Interviewer: We begin with a nanobody posed against a YhbY family putative RNA-binding protein from Bacillota. Residues are numbered straight along each chain as shown, not by an antibody scheme.
Target sequence: MLTNKQKKYLRSEAHSLNPIFQIGKDGTSTKQINSINDALKVKELIKVKLLGTCPQSINEVSIDICSKTRAEVVHIIGHTIILYKQSEKRIYKLP
Starting nanobody: QVQLVESGGGLVQAGGSLRLSCAASGFTSSKVFYWWYRQAPGKEREWVAAIYLLFGDTWYADSVKGRFTISRDNAKNTVYLQMNSLKPEDTAVYYCNVAVEPRSGSWSEYWGQGTQVTVSA

Backbone model:
């Protein structure tokens, strides 16, 4: 579980990242969640954007992704979720 | 060992088209991400497009949606970025970033050397 200090650090690191996933009309499908989980193993820190066609709320999307991937929410801003999951590469050095 | 070769950059007039290629070899796996990034002089590198070969899904940055298309040729282990309706703002060095899981639970990430795209007004 991330501390507030760790979330502040990761939020700062995420500032320059682009959302590399978009959740559209099909919502958090099994394929989409598996793709997100695999990307977390590579990048550890990613942004996911909800499109206007998404039938789920941002909180519903966040819960579904996190429960199934064991990622943690760093921050939610607008229609974008910042997700973190530590990988064996330890790319980000958490304070 | 994984090898990554980008090609297809060049000089083009605004409104023109280019097709970038990212040829990757030295692995066997369907769990492969390809990301295209670009970096203009004096700017931070920005993500452009992606494909995950396992499921075939593609994603695009808002700035390129409708103009750029990512595709693949599995027989050649090559991913293409078709860039249409090019604008001077698309001028940048374009980088292919490849991540592969050749064995379960272990991901390796590689970056190409970059290919210059220049769009003149």
């Amino acid at each position: 579980m991330l501390t507030n200090k760790q979330k502040k650090y990761l939020r700062s690191e995420a500032h320059s990242l682009n959302p590399i996933f978009q959740i559209g009309k099909d919502g958090t499908s099994t394929k989409q969640i598996n793709s997100i989980n695999d990307a977390l193993k590579v990048k550890e820190l990613i942004k996911v954007k909800l499109l206007g066609t998404c039938p789920q709320s941002i909180n519903e999307v966040s819960i579904d992704i996190c429960s199934k991937t064991r990622a943690e929410v760093v921050h939610i801003i607008g229609h974008t979720i910042i997700l973190y999951k530590q990988s064996e590469k330890r790319i980000y050095k958490l304070p | 060992q994984v090898q990554l070769v980008e090609s297809g950059g060049g000089l083009v007039q605004a409104g023109g088209s280019l097709r970038l290629s990212c040829a990757a070899s030295g692995f066997t796996s369907s769990k492969v991400f390809y990301w295209w990034y670009r970096q203009a002089p004096g700017k931070e590198r920005e993500w452009v497009a992606a494909i995950y070969l396992l499921f075939g899904d593609t994603w695009y940055a808002d700035s390129v949606k409708g103009r750029f298309t990512i595709s693949r040729d599995n027989a050649k282990n090559t991913v293409y970025l078709q860039m249409n309706s090019l604008k001077p703002e698309d001028t940048a060095v374009y980088y292919c970033n490849v991540a592969v899981e050749p064995r379960s639970g272990s991901w390796s990430e590689y970056w190409g050397q970059g290919t210059q795209v220049t769009v003149s007004a």
How does this design sit?

Designer: It lies across a helical face of the target and the loops and strands beside it. From CDR1, the binder's F33 rests on the target's D38 and A39, while W35 covers I20, V42 and K43. In CDR2, Y52 contacts S35 and hydrogen-bonds to D38, F55 sits against K31 and N34, and W59 meets F21 and S35. In CDR3, W107 spans D38, K41 and V42, A99 touches V42, N97 hydrogen-bonds to K43, and E109 forms a salt bridge with K43. The framework helps too: W47 covers N18, P19 and I20, the backbone of Y60 bonds to Q22, and D62 pairs with K49. All of this, including every verdict on binding that follows, is computed from modelled complexes and not measured.

Interviewer: The first candidate carries two CDR2 swaps, Y52→H and F55→W. How does it do?

Designer: Predicted affinity decreases, so the working design stays as it is. H52 keeps the contacts Y52 had, with S35 and the hydrogen bond to D38. The visible change is at 55, where tryptophan leaves the target's K31 and leans on N34 and S35 instead. The larger side chain may not fit the spot that phenylalanine fills, though the two swaps are not separated.

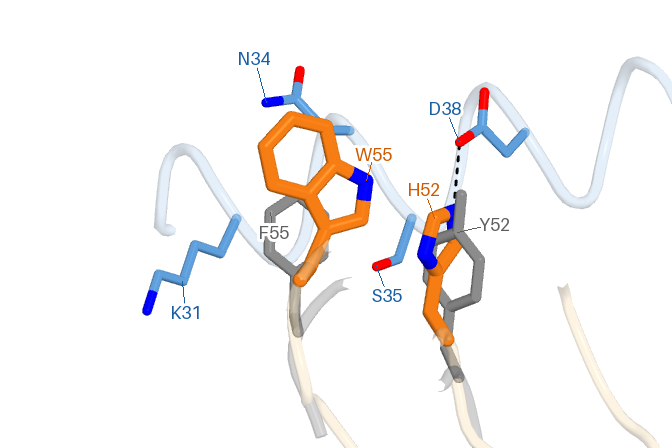
Close-up of F55→W and Y52→H near target residues K31, N34, S35 and D38, with the old side chains gray, the new ones orange and the target's residues blue. Each close-up shows one of several predicted models, with close polar atoms joined by dashes; the discussion ignores those that don't recur across predictions.

Interviewer: Next, Y52→S in CDR2 comes together with S108→L in CDR3.

Designer: This one is far inferior by the score and is not kept. The model no longer settles on a reliable placement, so there are no new contacts to read. Before the change, Y52 held S35 and D38, while S108 only grazed K89. Serine is much smaller than tyrosine and has no ring to lay against the target, which may be part of the loss.

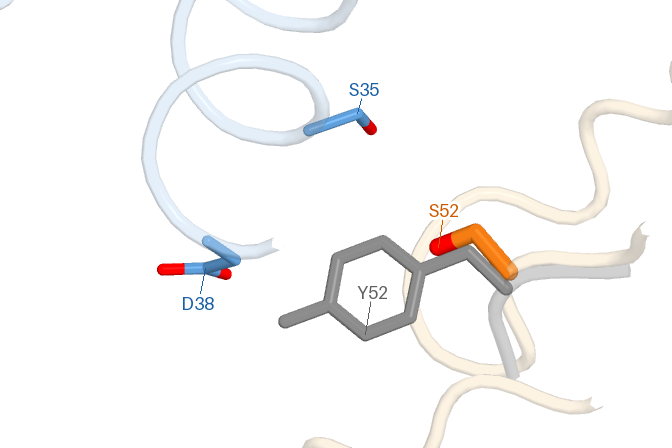
Close-up of Y52→S near target residues S35 and D38.

Interviewer: Now three swaps at once: K31→F in the binder's CDR1, F55→L in CDR2 and E109→D in CDR3.

Designer: The predicted effect is strongly negative, and again the binder has no dependable position in the model. The binder's own K31 had only a light touch on D38. F55 and E109 had more to lose, one lying on the target's K31 and N34, the other paired with K43. Leucine is greasy but not aromatic, so it may be a poor stand-in for F55; the trio cannot say which swap does the damage.

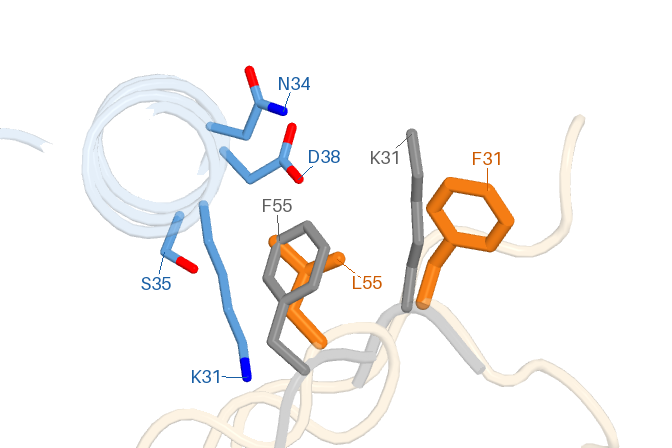
Close-up of F55→L and K31→F near target residues K31, N34, S35 and D38.

Interviewer: What about Y52→F, joined by A99→I in CDR3?

Designer: By the score it is much inferior, and the working design stands. The change at 52 is tiny on paper, since the ring remains and only the hydroxyl goes. But phenylalanine's side chain cannot hydrogen-bond to the target's D38, as Y52 did, and that may count. A99, which lay on V42, also becomes bulkier, and with no trustworthy pose the two effects stay tangled.

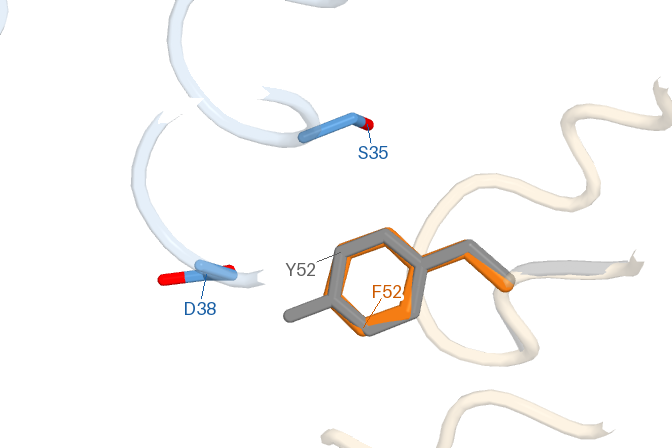
Close-up of Y52→F near target residues S35 and D38.

Interviewer: The next candidate changes CDR3 alone, with N97→H, G105→R and E109→D.

Designer: Predicted affinity goes down, though without the collapse of the previous few. N97's hydrogen bond to the target's K43 fades to a light contact, and D109 pairs with K89 where E109 paired with K43. Position 105 brushes E88 both before and after. Aspartate keeps the charge but is shorter than glutamate, which may be why it finds a different lysine. None of the three is carried forward.

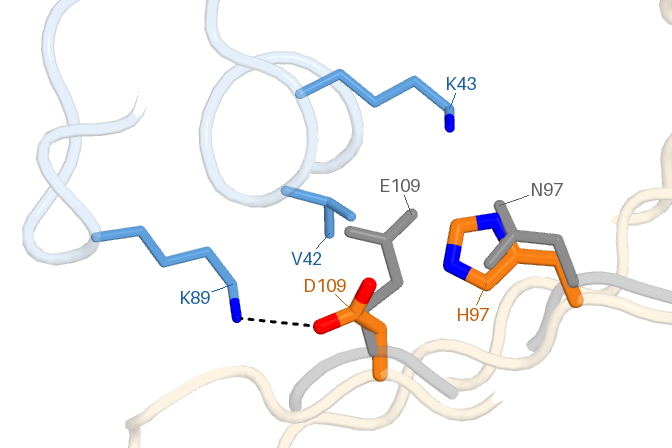
Close-up of E109→D and N97→H near target residues V42, K43 and K89.

Interviewer: Staying in CDR3, E101→G and P102→Y are swapped together.

Designer: This candidate is superior by the score, and both swaps enter the working design. The contacts do not explain it: neither position holds the target steadily before or after. An effect on the shape of the loop is conceivable, but nothing here shows one.

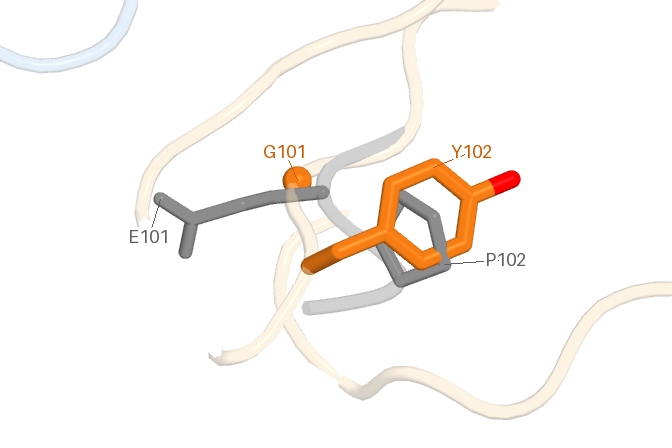
Close-up of E101→G and P102→Y, with no target residue close enough to be drawn.

Interviewer: On top of those, CDR2 takes L53→T and D57→E.

Designer: The predicted effect is positive, so T53 and E57 join the working design. Position 53 has no lasting contact with either residue. At 57, aspartate only skimmed the target's K31, Q32 and S35, while glutamate hydrogen-bonds to S35. Glutamate's longer side chain probably helps it get there, although the pair was judged as a unit.

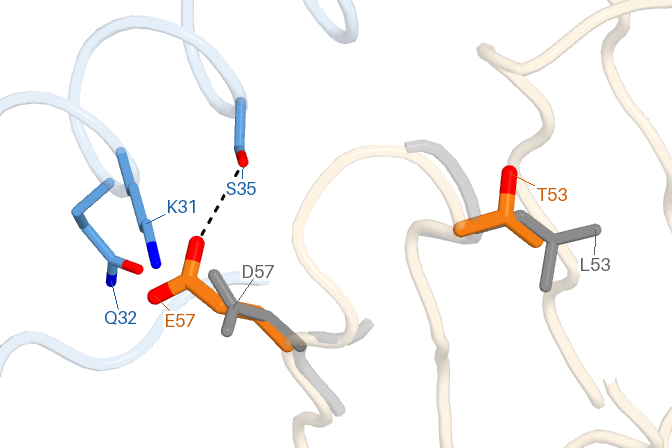
Close-up of D57→E and L53→T near target residues K31, Q32 and S35.

Interviewer: Then F33→Y in CDR1, along with E57→D, which puts the starting residue back at 57.

Designer: Predicted affinity decreases sharply, and the working design keeps F33 and E57. On contacts alone, Y33 looks attractive: it still rests on D38 and A39, and its side chain adds a hydrogen bond to the backbone of S35. D57, meanwhile, loses the hydrogen bond to S35 and slips back to a faint touch. That loss fits the direction of the result but hardly its size, so much of the drop is unexplained.

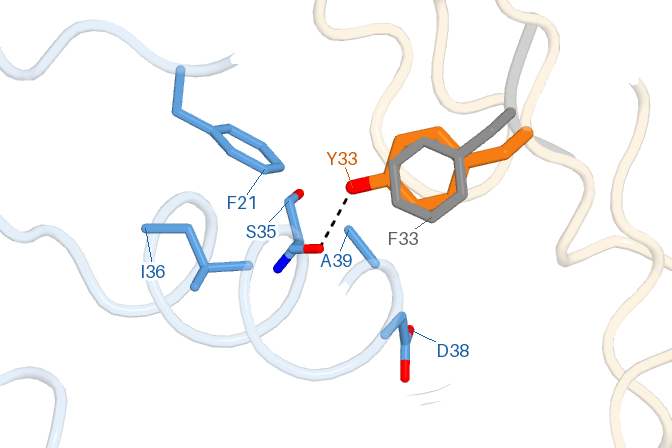
Close-up of F33→Y near target residues F21, S35, I36, D38 and A39.

Interviewer: Another triple: F55→T in CDR2, with W107→S and S108→A in CDR3.

Designer: It ranks far below the working design, and the model cannot place it with any assurance. Two broad aromatic side chains disappear here. F55 covered the target's K31 and N34, and W107 covered D38, K41 and V42, with its backbone also bonding to K89. Losing that much nonpolar surface is a plausible cause, though the shares of 55 and 107 are unknown.

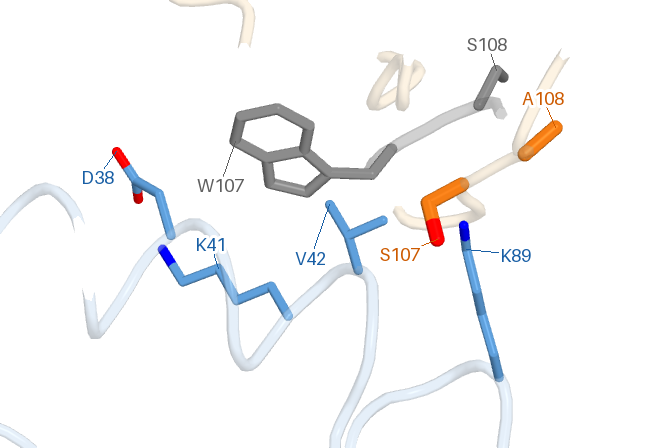
Close-up of W107→S and S108→A, laid onto the earlier design's pose, near target residues D38, K41, V42 and K89.

Interviewer: S30→R in CDR1 and S108→E in CDR3 add one charge of each sign.

Designer: Predicted affinity is essentially unchanged, so neither swap is adopted. R30 reaches nothing on the target, just like S30. E108 carries the right charge for the target's K89, yet it meets that lysine only in passing, much as S108 did. An opposite charge nearby may bring little unless the two groups actually pair.

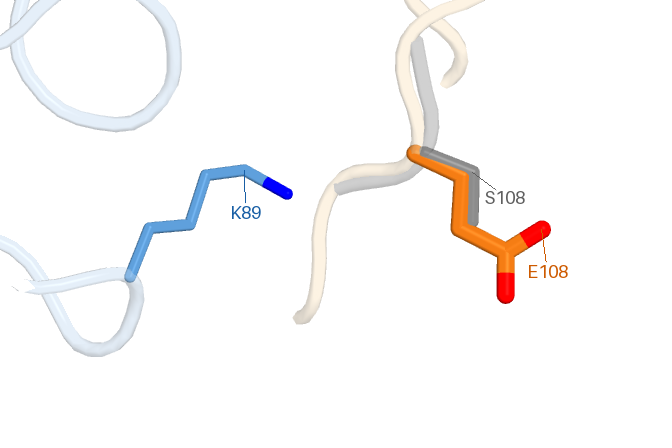
Close-up of S108→E near target residue K89.

Interviewer: Position 55 comes up again, as F55→P, with S106→G in CDR3.

Designer: The candidate is inferior by a wide margin, and F55 and S106 remain. Proline still lies on the target's K31 but loses N34, while G106 gives up a slight contact with E88. Proline is smaller than phenylalanine and has no aromatic ring, so it probably covers this patch less well.

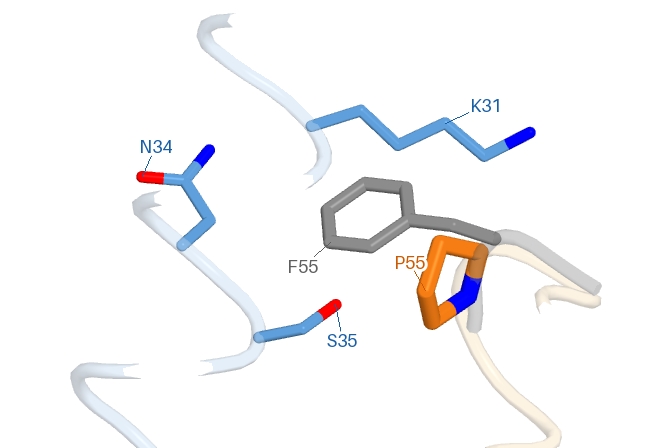
Close-up of F55→P near target residues K31, N34 and S35.

Interviewer: Three aromatic positions change together next: F33→H, Y52→N and F55→W.

Designer: There is a steep fall in predicted affinity, and no convincing pose survives. The three original residues form a run of contacts along the target's helix, from K31 and N34 through S35 to D38 and A39. Histidine and asparagine are more polar than the residues they replace, which may weaken that run. The working design is untouched.

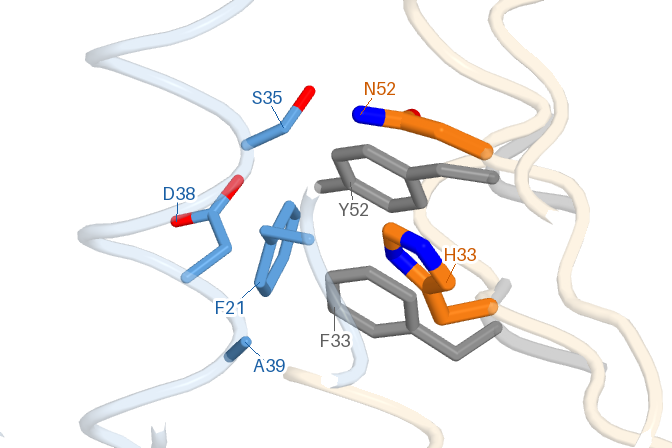
Close-up of F33→H and Y52→N, laid onto the earlier design's pose, near target residues F21, S35, D38 and A39.

Interviewer: And if both positions stay aromatic, with Y52→W and F55→Y?

Designer: The predicted effect is still heavily negative, and the placement is lost once more. Being aromatic is evidently not enough for this pair. Tryptophan is bulkier than Y52 and tyrosine adds a hydroxyl to F55, so the site may be particular about size and polarity as well. The working design keeps Y52 and F55.

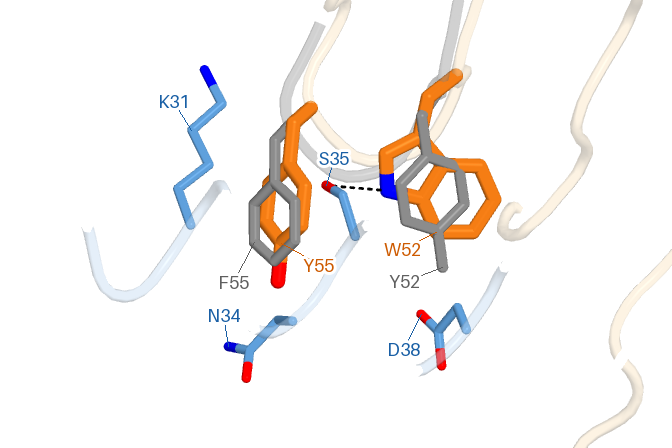
Close-up of Y52→W and F55→Y near target residues K31, N34, S35 and D38.

Interviewer: S30→R and S108→E now return, this time with A99→G added in CDR3.

Designer: This version is superior by the score, and all three swaps pass into the working design. E108 now forms a salt bridge with the target's K89, and F33 gains contact with S35. There are costs: G99 only grazes V42, where A99 lay against it, and W107's backbone bond to K89 goes. Since R30 and E108 made no difference without G99, the glycine seems to matter in their company, perhaps because its small size leaves E108 room to pair.

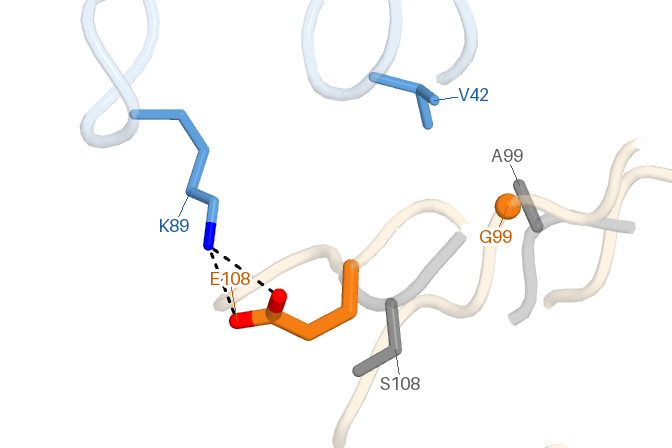
Close-up of A99→G and S108→E near target residues V42 and K89.

Interviewer: Back in CDR2, F55→S meets E57→P.

Designer: Predicted affinity is much lower, so both swaps are dropped. S55 trades the contacts with the target's K31 and N34 for a hydrogen bond to S35. P57 loses E57's contact with K31 and its hydrogen bond to S35, keeping only a weak touch on S35. One small polar contact probably cannot replace the ring of F55, but the change at 57 may hurt as well.

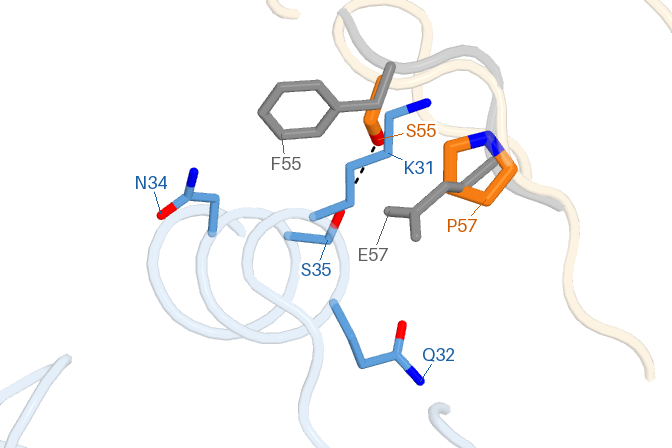
Close-up of F55→S and E57→P near target residues K31, Q32, N34 and S35.

Interviewer: How does Y52→Q fare beside E57→L?

Designer: Poorly: it is far inferior by the score. Q52 keeps the hydrogen bond to the target's D38 but no longer covers S35. L57 still lies on K31 but, having no polar group, cannot hydrogen-bond to S35. Elsewhere W35 picks up A39 while W47 loses N18. Each swap saves half of what its predecessor did, which may be too little. Y52 and E57 stay.

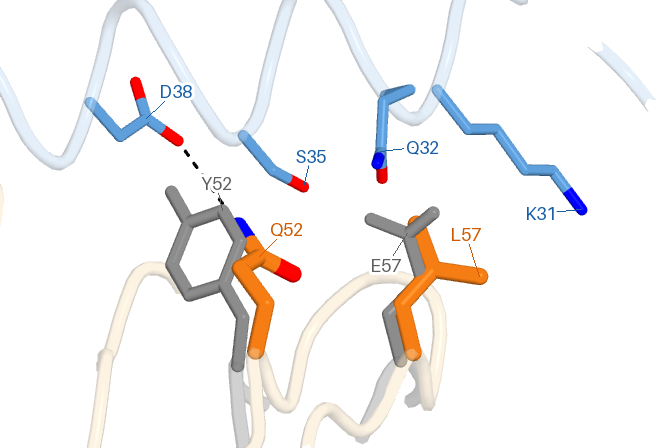
Close-up of E57→L and Y52→Q near target residues K31, Q32, S35 and D38.

Interviewer: W35→N in CDR1 is next, paired with F55→Y.

Designer: The predicted effect is severely negative, and no clear pose emerges. In the working design W35 covers the target's V42 and K43, and F55 covers K31 and N34. Asparagine is small and polar, a weak match for the nonpolar V42, so W35 may be missed; F55→Y clouds the reading.

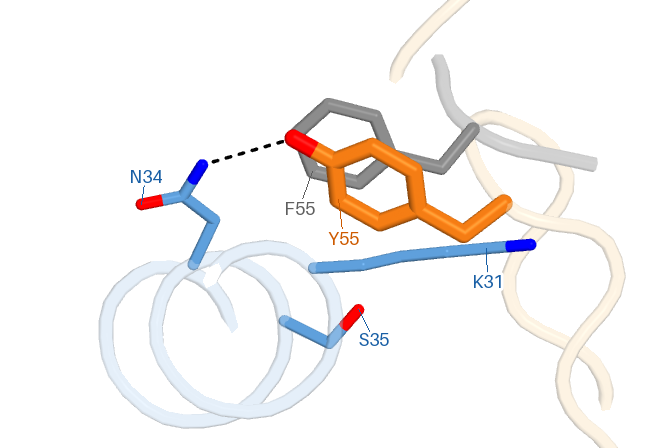
Close-up of F55→Y near target residues K31, N34 and S35.

Interviewer: Then Y52→A in CDR2, with G99→H in CDR3.

Designer: This candidate falls far short of the working design by the score, and the modelled binder moves to a different pose. A52 has no firm contact with the target, while H99 meets D64 and K68, well away from V42, which G99 brushed. Alanine has neither the ring nor the hydroxyl of Y52, so an anchor may be gone, but G99→H could also drive the shift.

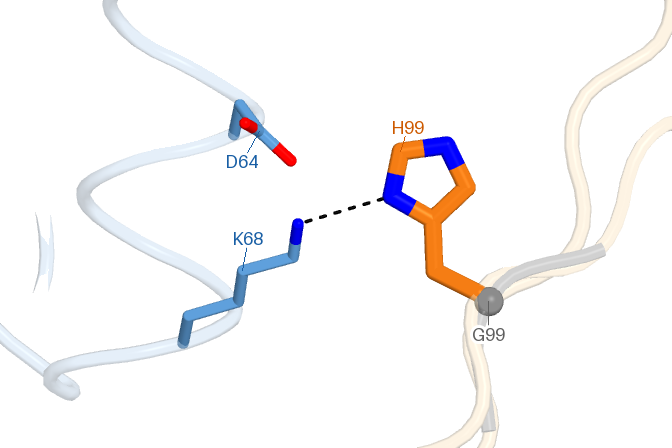
Close-up of G99→H near target residues D64 and K68, with the old binder laid onto the new pose.

Interviewer: And N97→R with W107→A, both in CDR3?

Designer: Predicted affinity drops steeply, and the model gives no reliable pose. N97 had hydrogen-bonded to the target's K43, and W107 had covered D38, K41 and V42. Alanine offers very little of tryptophan's surface, which may account for part of the loss, with the share of N97→R unknown. The working design is unchanged.

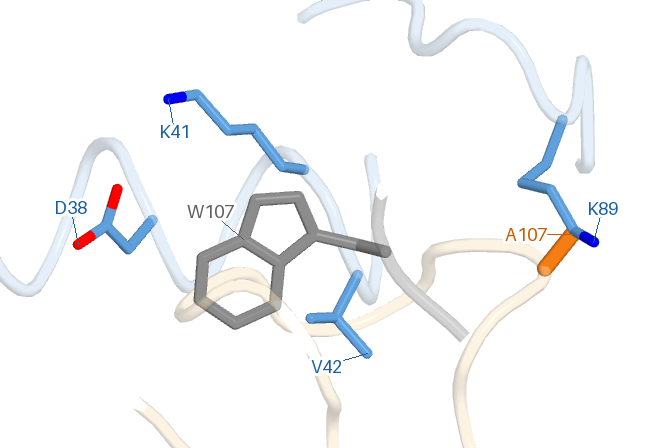
Close-up of W107→A, laid onto the earlier design's pose, near target residues D38, K41, V42 and K89.

Interviewer: So where does the working design end up?

Designer: It is the version with R30, T53, E57, G99, G101, Y102 and E108, and it is the overall best, with predicted affinity far above the start.
Final design: QVQLVESGGGLVQAGGSLRLSCAASGFTSRKVFYWWYRQAPGKEREWVAAIYTLFGETWYADSVKGRFTISRDNAKNTVYLQMNSLKPEDTAVYYCNVGVGYRSGSWEEYWGQGTQVTVSA

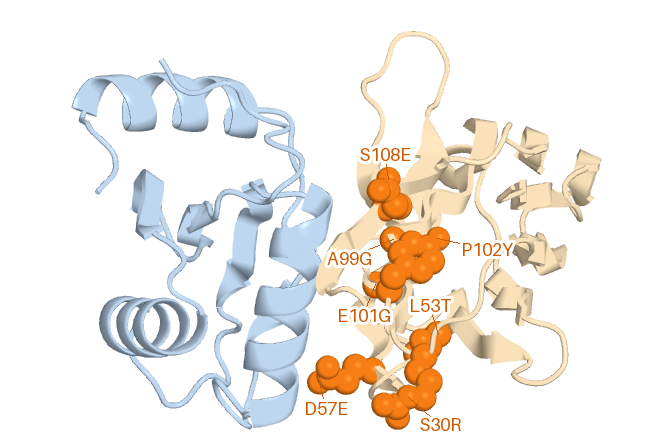
The whole final complex, with the target pale blue, the binder pale orange and the side chains that differ from the start shown as orange spheres.

Interviewer: What, then, does this target want from a binder?

Designer: The predictions favor an aromatic core with well-placed polar and acidic groups around it. At 52, tyrosine offers a ring for S35 and a hydrogen bond to D38; all seven replacements tried there scored worse, including those that kept one feature or even both. At 55, phenylalanine suits K31 and N34, and neither smaller residues nor the other aromatics matched it. F33, W35 and W107 also look worth keeping, since every candidate that changed them fell sharply. All these swaps came in company, so the evidence is consistent but not clean.

The target's lysines favor acidic partners. E109 pairs with K43, and both candidates with aspartate there did worse. E108 pairs with K89 in the design that also has G99, whereas isoleucine or histidine at 99 appeared only in failing combinations. At 57, glutamate looks better than aspartate, leucine or proline, probably through its bond to S35. N97, which bonds to K43, is best left alone on present evidence.

W47, W59, Y60 and D62 hold contacts throughout but were never varied, so their importance is assumed, not tested. The gains that came with T53, G101 and Y102 have no explanation in the contacts of those residues. What the predictions advise against is trimming the aromatic core, or trusting a single new hydrogen bond to make up for lost surface.